# Shaping a minibinder against a bacterial PqqD family protein

The site on this bacterial PqqD family protein spans a set of strands and the neighbouring helices, where aromatic and aliphatic side chains lie among polar and charged ones. The chemical problem is to cover the nonpolar surface closely without stripping water from polar groups that receive no partner in return. The candidate is a helical minibinder of 83 residues.

Target sequence: MSRKSGIKKEDQGMKQITLDTIVRKNDDIFTGAIDNETVAMSIQSGKYYQLNKTGSRILALLDHPRSIRELCEAIQGNYKMDYDVCQNDILEFMQEMANKNLILTV

Starting binder sequence: SAFSVMDSRVLKEMLRLLAEKYREVFRQYGYPAPDDLDAFAREIDSELRAYERGEVSDARVRAFLAENLEALRDYIFYLLEAQ

All structures and effects described here are computed, with each design judged at its modelled interface, and none is measured. Each round mutates the incumbent, the best binder so far, and is compared with it.

1. Lys21Gln has a negative predicted effect. In the binder's first helix, Lys21 rests against target Phe30, whereas the glutamine variant cannot be placed on the target with confidence. Lysine's long, positively tipped chain may suit an aromatic face better than a shorter, neutral amide does.

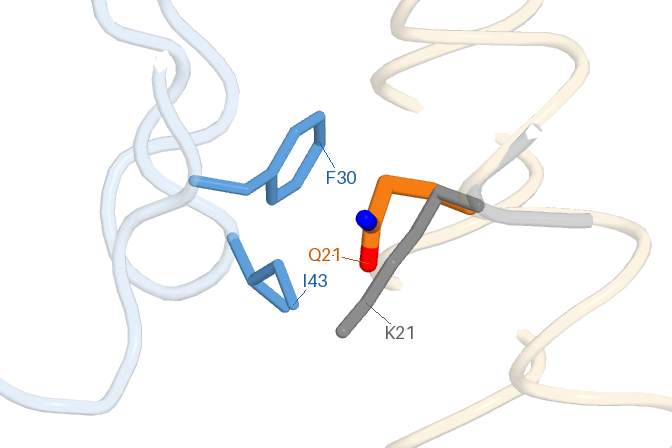
Lys21Gln beside target Phe30 and Ile43, with the old side chain in gray, the new one in orange and target residues in blue. The close-ups each come from a single predicted structure, whose polar contacts are dashed; the text counts only contacts that most of the models share.

2. For Ala66Met, the predicted effect is neutral. Both alanine and methionine at this third-helix position only graze target Tyr48, so the extra length finds little to cover. Binder Arg62 gains a backbone hydrogen bond to that tyrosine and Glu13 loses touch with target Val39, but the starting design remains the incumbent.

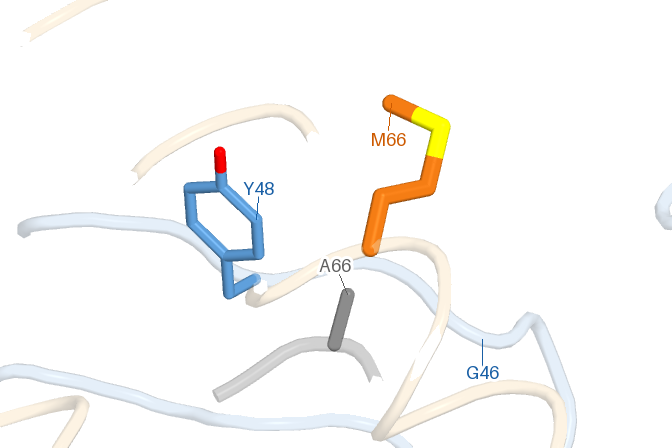
Ala66Met near target Gly46 and Tyr48.

3. Leu18Arg + Ala66Pro produces a large negative predicted effect. The original residues only brush target Phe30 and Tyr48, respectively, yet the variant has no reliable docked position. Proline may disrupt the third helix, and arginine may bring charge into a nonpolar neighbourhood; the two cannot be separated here.

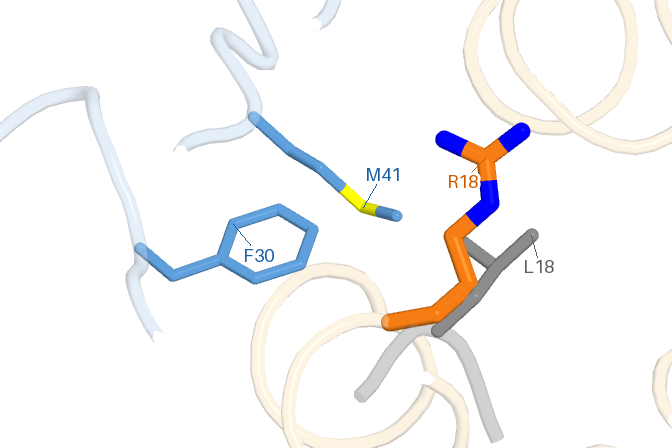
Leu18Arg near target Phe30 and Met41, with the variant superimposed on the earlier pose.

4. Glu13Ala + Glu67Arg leaves the prediction essentially unchanged. Alanine in the first helix still meets target Ile34 and Val39, as glutamate did, and position 67 has no lasting target contact in either form. Neither carboxylate appears essential, although opposing effects could cancel. The pair is not retained.

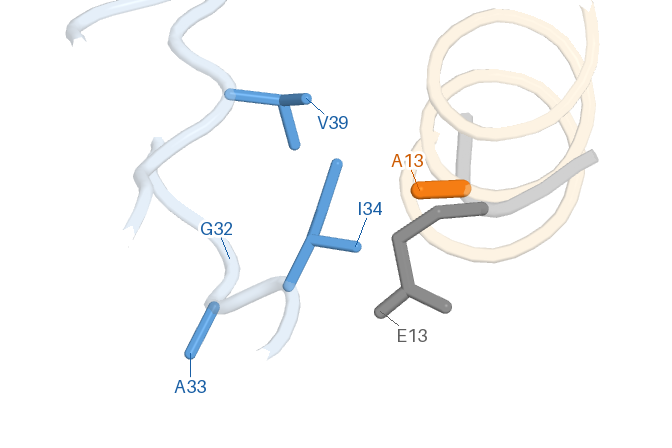
Glu13Ala beside target Gly32, Ala33, Ile34 and Val39.

5. The predicted effect of Leu69Glu is strongly negative. Leucine projects from the third helix onto target Phe30, Met41 and Gly46; with glutamate, the model finds no trustworthy complex. A carboxylate on this hydrophobic patch would probably give up its water without gaining a compensating charge.

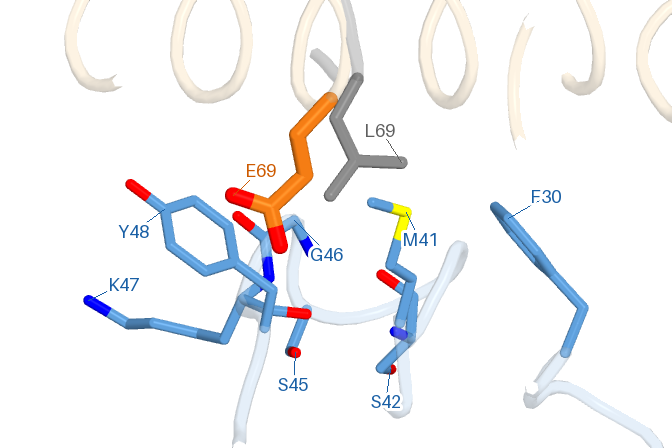
Leu69Glu among target Phe30, Met41, Ser42, Ser45, Gly46, Lys47 and Tyr48, with the variant superimposed on the earlier pose.

6. Ala2Leu is neutral in its predicted effect. In the binder's N-terminal loop, Ala2 makes a backbone-to-backbone hydrogen bond with target Asn52 and touches target Phe93. Leucine preserves both and also packs against target Asn52, Thr54 and Gly55, while binder Phe3 loses target Leu102. There is evidently room here, but leucine earns no net advantage and is not kept.

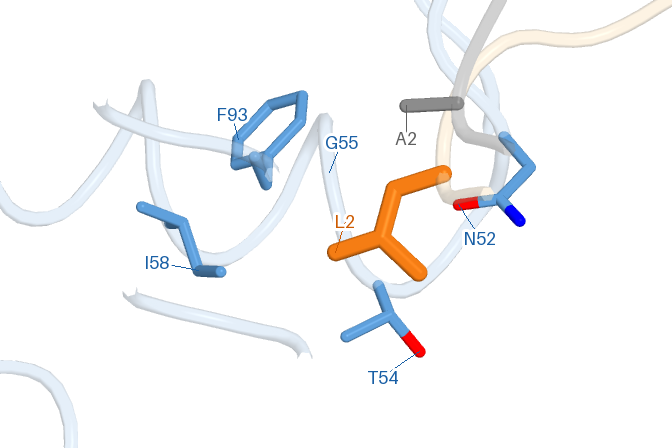
Ala2Leu with target Asn52, Thr54, Gly55, Ile58 and Phe93.

7. With Leu18Tyr, the predicted effect is negative. This first-helix leucine has only a glancing contact with target Phe30, yet tyrosine leaves the docking uncertain. The contacts do not explain the loss; as with arginine in round 3, a larger, more polar side chain may fit poorly.

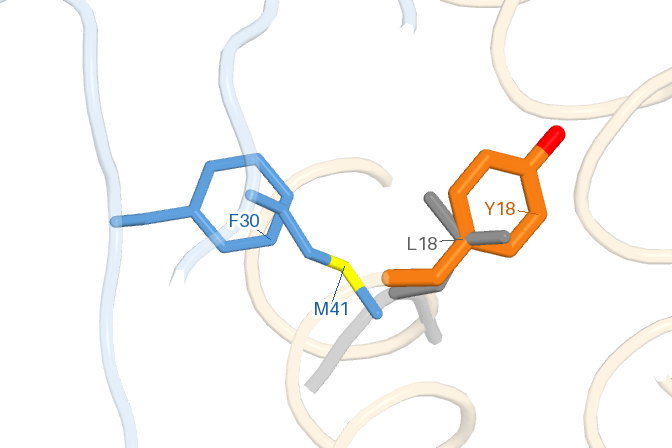
Leu18Tyr near target Phe30 and Met41, with the variant superimposed on the earlier pose.

8. Met6Ala makes no appreciable predicted difference. Methionine, in the loop leading into the first helix, lies against target Tyr48 and Tyr49, while alanine merely skims target Gln50. That packing therefore seems dispensable, though the incumbent keeps its methionine.

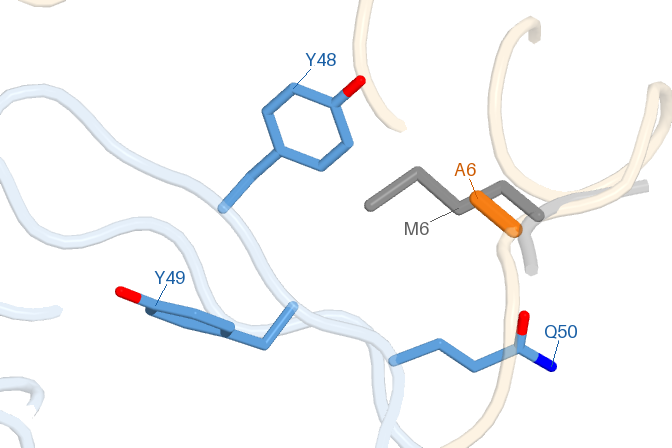
Met6Ala near target Tyr48, Tyr49 and Gln50.

9. Ala2Arg + Leu17Glu gives a negative predicted effect. Ala2 adjoins target Asn52 and Phe93, and Leu17, in the first helix, covers target strand residues Phe30, Thr31 and Gly32. The variant yields no dependable pose. Each mutation puts charge against a largely nonpolar surface, so either or both could be responsible.

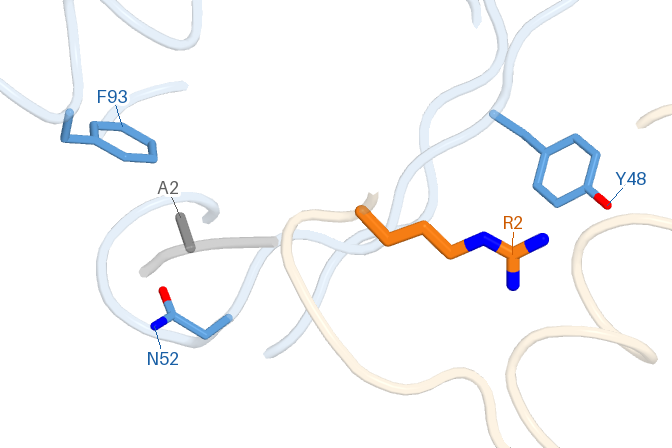
Ala2Arg near target Tyr48, Asn52 and Phe93, with the variant superimposed on the earlier pose.

10. The predicted effect of Ser4Lys is negligible. Serine in the N-terminal loop scarcely reaches target Gln50. Lysine forms a salt bridge with target Glu37, pairs its backbone with that of Gln50, and packs against both residues and target Asn52. Meanwhile, binder Glu13 and Leu17 lose target Val39 and Phe30, respectively, which may offset the gains. The incumbent stands.

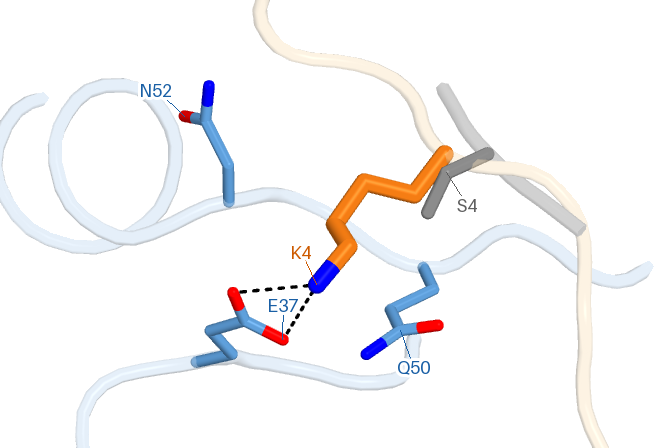
Ser4Lys with target Glu37, Gln50 and Asn52.

11. Met6Leu carries a negative predicted effect. Methionine's packing on target Tyr48 and Tyr49 gives way to a complex that cannot be modelled confidently. Since alanine is tolerated here, lost packing is an unlikely cause; leucine's branched end may be awkward to accommodate.

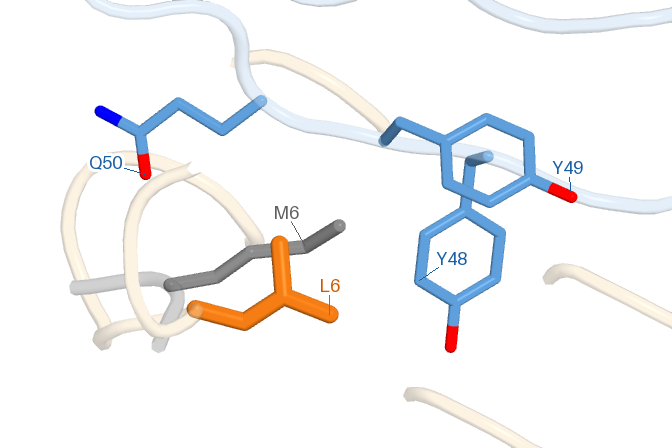
Met6Leu near target Tyr48, Tyr49 and Gln50.

12. Ala2Phe has a positive predicted effect and becomes the incumbent. The backbone hydrogen bond to target Asn52 survives, and where alanine packed only on target Phe93, the ring also reaches Thr54, Gly55, Ile58, Tyr79, Asp89 and Ile90. These residues of the target's helices line a mostly hydrophobic pocket. Phenylalanine apparently fills depth that leucine left empty in round 6.

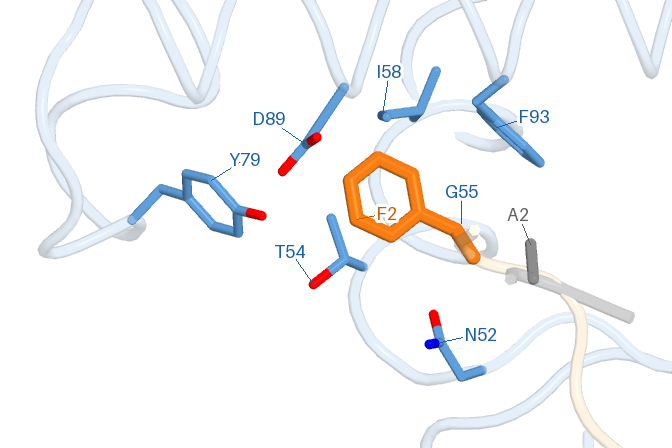
Ala2Phe among target Asn52, Thr54, Gly55, Ile58, Tyr79, Asp89 and Phe93.

13. For Arg9Lys + Lys21Arg, the predicted effect is negative. In the incumbent's first helix, Arg9 forms salt bridges with both target Asp35 and Glu37. Lysine keeps only the Asp35 bridge, while adding packing on target Ile34. Position 21 stays on target Phe30. Arginine's broad guanidinium group may serve two carboxylates better than lysine's amine can, but neither mutation is tested alone.

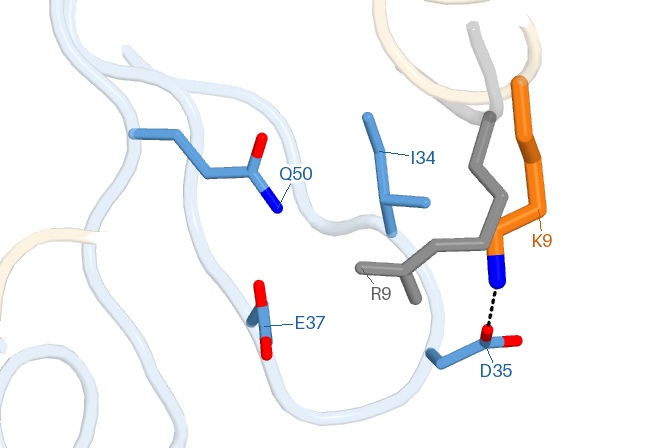
Arg9Lys near target Ile34, Asp35, Glu37 and Gln50.

14. Tyr51Phe registers no real predicted effect. Neither ring at this position in the binder's second helix makes a persistent target contact, so the hydroxyl presumably matters little to the interface. Tyrosine stays.

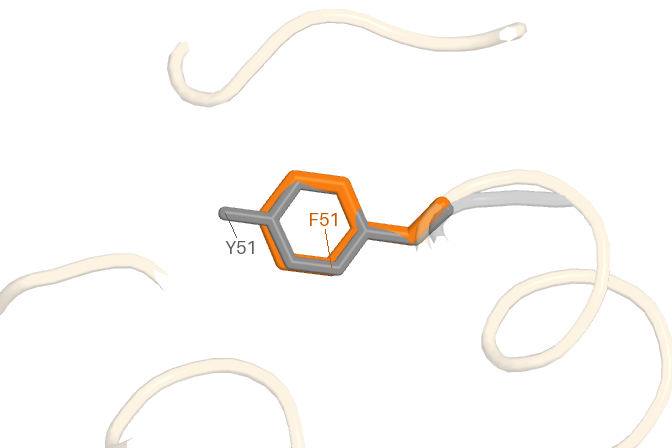
Tyr51Phe, with the old binder superimposed on the new pose and no target residue close enough to draw.

15. Met6Pro brings a large positive predicted effect and joins Phe2 in the incumbent. Methionine packs on target Tyr48, Tyr49 and Gln50, whereas proline only brushes Gln50. Elsewhere, binder Arg62 gains a backbone hydrogen bond to target Tyr48, Leu69 reaches target Lys47, and Ser4 loses a hydrogen bond to target Glu37. These contacts hardly account for so large a gain. Proline may instead hold the loop in a favorable shape, which neither alanine nor leucine would enforce.

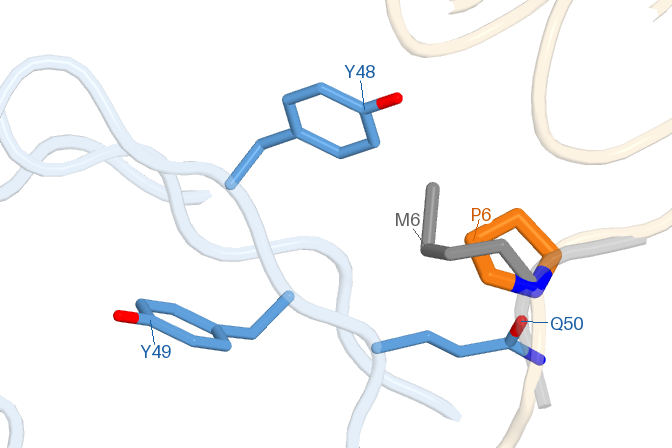
Met6Pro near target Tyr48, Tyr49 and Gln50.

16. Phe3His + Leu17Gln is strongly negative in its predicted effect. Phe3, in the N-terminal loop, sits among target Tyr49, Leu51, Phe93, Glu96, Met97, Lys100 and Leu102. Histidine leaves them all and touches only target Gln50, while binder Phe2 loses its hydrogen bond to target Asn52. Gln17 retains leucine's contacts with target Phe30, Thr31, Gly32 and Met41. The rearrangement suggests that polar histidine is a poor match for this hydrophobic pocket, although glutamine may share the cost.

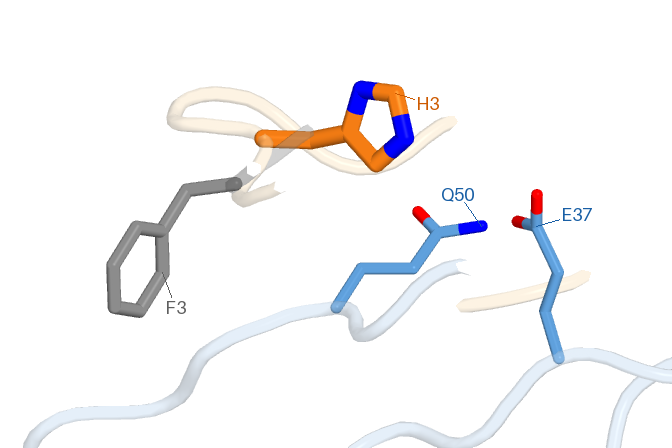
Phe3His with target Glu37 and Gln50, the old binder superimposed on the new pose.

17. With Ser4Lys + Glu13Arg, the predicted effect is positive, and both mutations enter the incumbent. Lys4 keeps serine's backbone pairing with target Gln50 and adds the Glu37 salt bridge and Asn52 packing seen in round 10. Where Glu13 touched only target Ile34, arginine also covers Gly32 and Val39 and hydrogen-bonds to the backbone of target Ala33. Added positive charge plausibly suits this region near target Asp35 and Glu37. Lys4 alone was neutral, but in a binder lacking Phe2 and Pro6, so the credit cannot be divided.

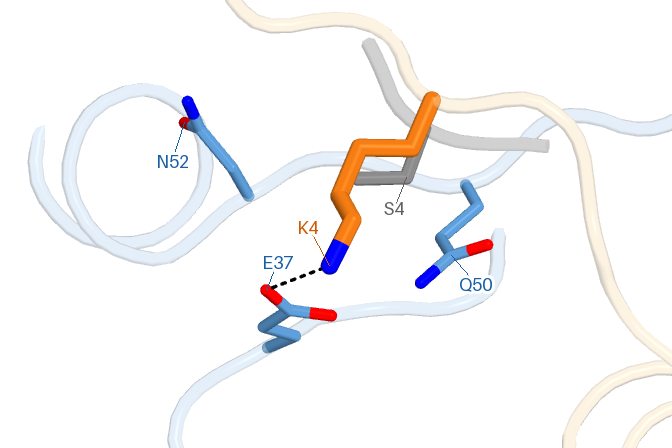
Ser4Lys beside target Glu37, Gln50 and Asn52.

18. Ile76Val leaves the predicted standing about level. Shortening this third-helix side chain removes its steady contact with target Ile43, while binder Leu72 picks up target Phe30. The lost contact seems either minor or replaceable, and isoleucine remains.

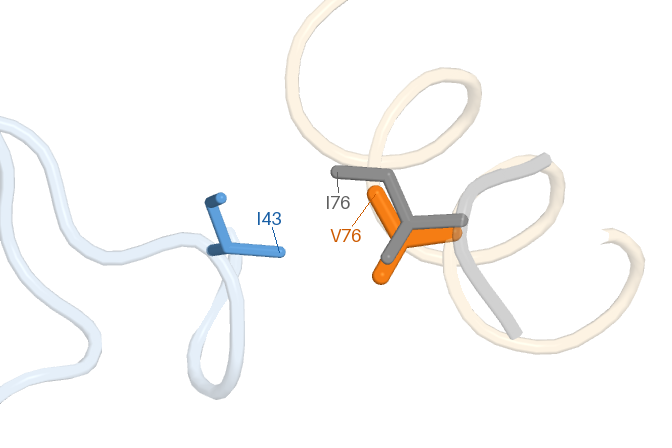
Ile76Val near target Ile43.

19. The predicted effect of Phe3Leu is negative. Leucine touches the same target residues as phenylalanine, from Tyr49 and Leu51 to Lys100 and Leu102. Binder Pro6 settles onto target Tyr48, Tyr49 and Gln50, but Lys4 loses packing on target Glu37 and Asn52, and Arg9 on target Ile34. A smaller side chain probably fills the pocket less completely and lets the loop shift. Together with round 16, this suggests a need for both bulk and hydrophobicity.

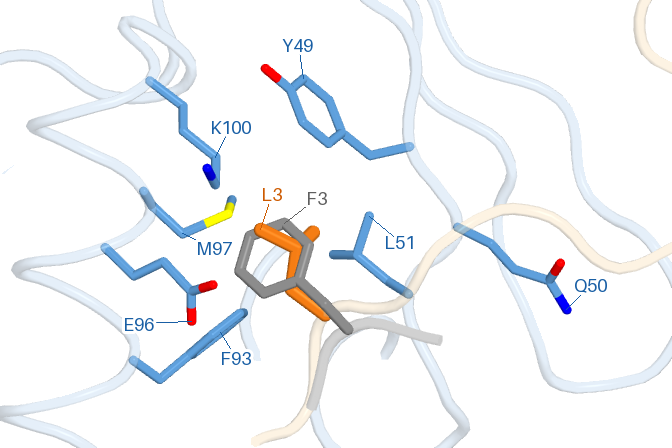
Phe3Leu among target Tyr49, Gln50, Leu51, Phe93, Glu96, Met97 and Lys100.

The best design is the incumbent from round 17, carrying Ala2Phe + Ser4Lys + Met6Pro + Glu13Arg. It is predicted to be far better than the starting binder, and its interface is modelled with confidence.

Final binder sequence: SFFKVPDSRVLKRMLRLLAEKYREVFRQYGYPAPDDLDAFAREIDSELRAYERGEVSDARVRAFLAENLEALRDYIFYLLEAQ

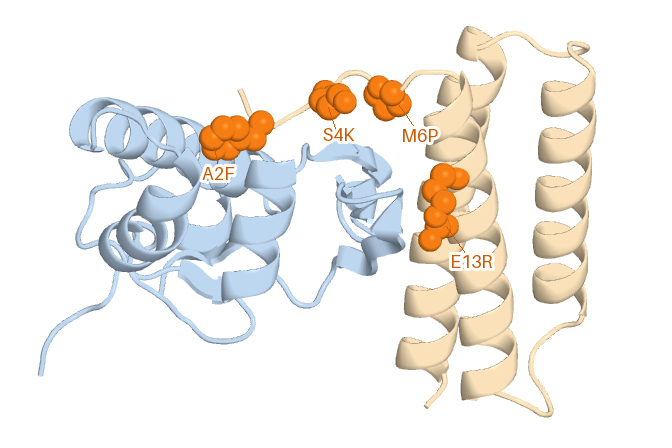
The final complex, with the target in pale blue, the binder in pale orange and side chains that differ from the start as orange spheres.

Against this target, the predictions favor large, nonpolar aromatic rings at binder positions 2 and 3, occupying pockets on either side of target Phe93. They favor proline at position 6, probably for loop shape, and backbone pairing with target Gln50 and Asn52. Near the target's acidic Asp35 and Glu37 and the adjoining strand, the preferred combination is Lys4, Arg9 and Arg13. The patch around target Phe30 and Met41 is best served by leucine at binder position 69 and by retaining Leu17, Leu18 and Lys21, although the evidence for Leu17 comes only from paired mutations.

The predictions disfavor charge on that hydrophobic patch, a smaller side chain at position 3, leucine at 6, tyrosine at 18 and glutamine at 21. Polar residues in the aromatic pockets and proline within the third helix are also suspect, though neither is tested alone. Conservative changes at binder positions 51 and 76 offer no predicted gain, and added contacts alone do not guarantee one.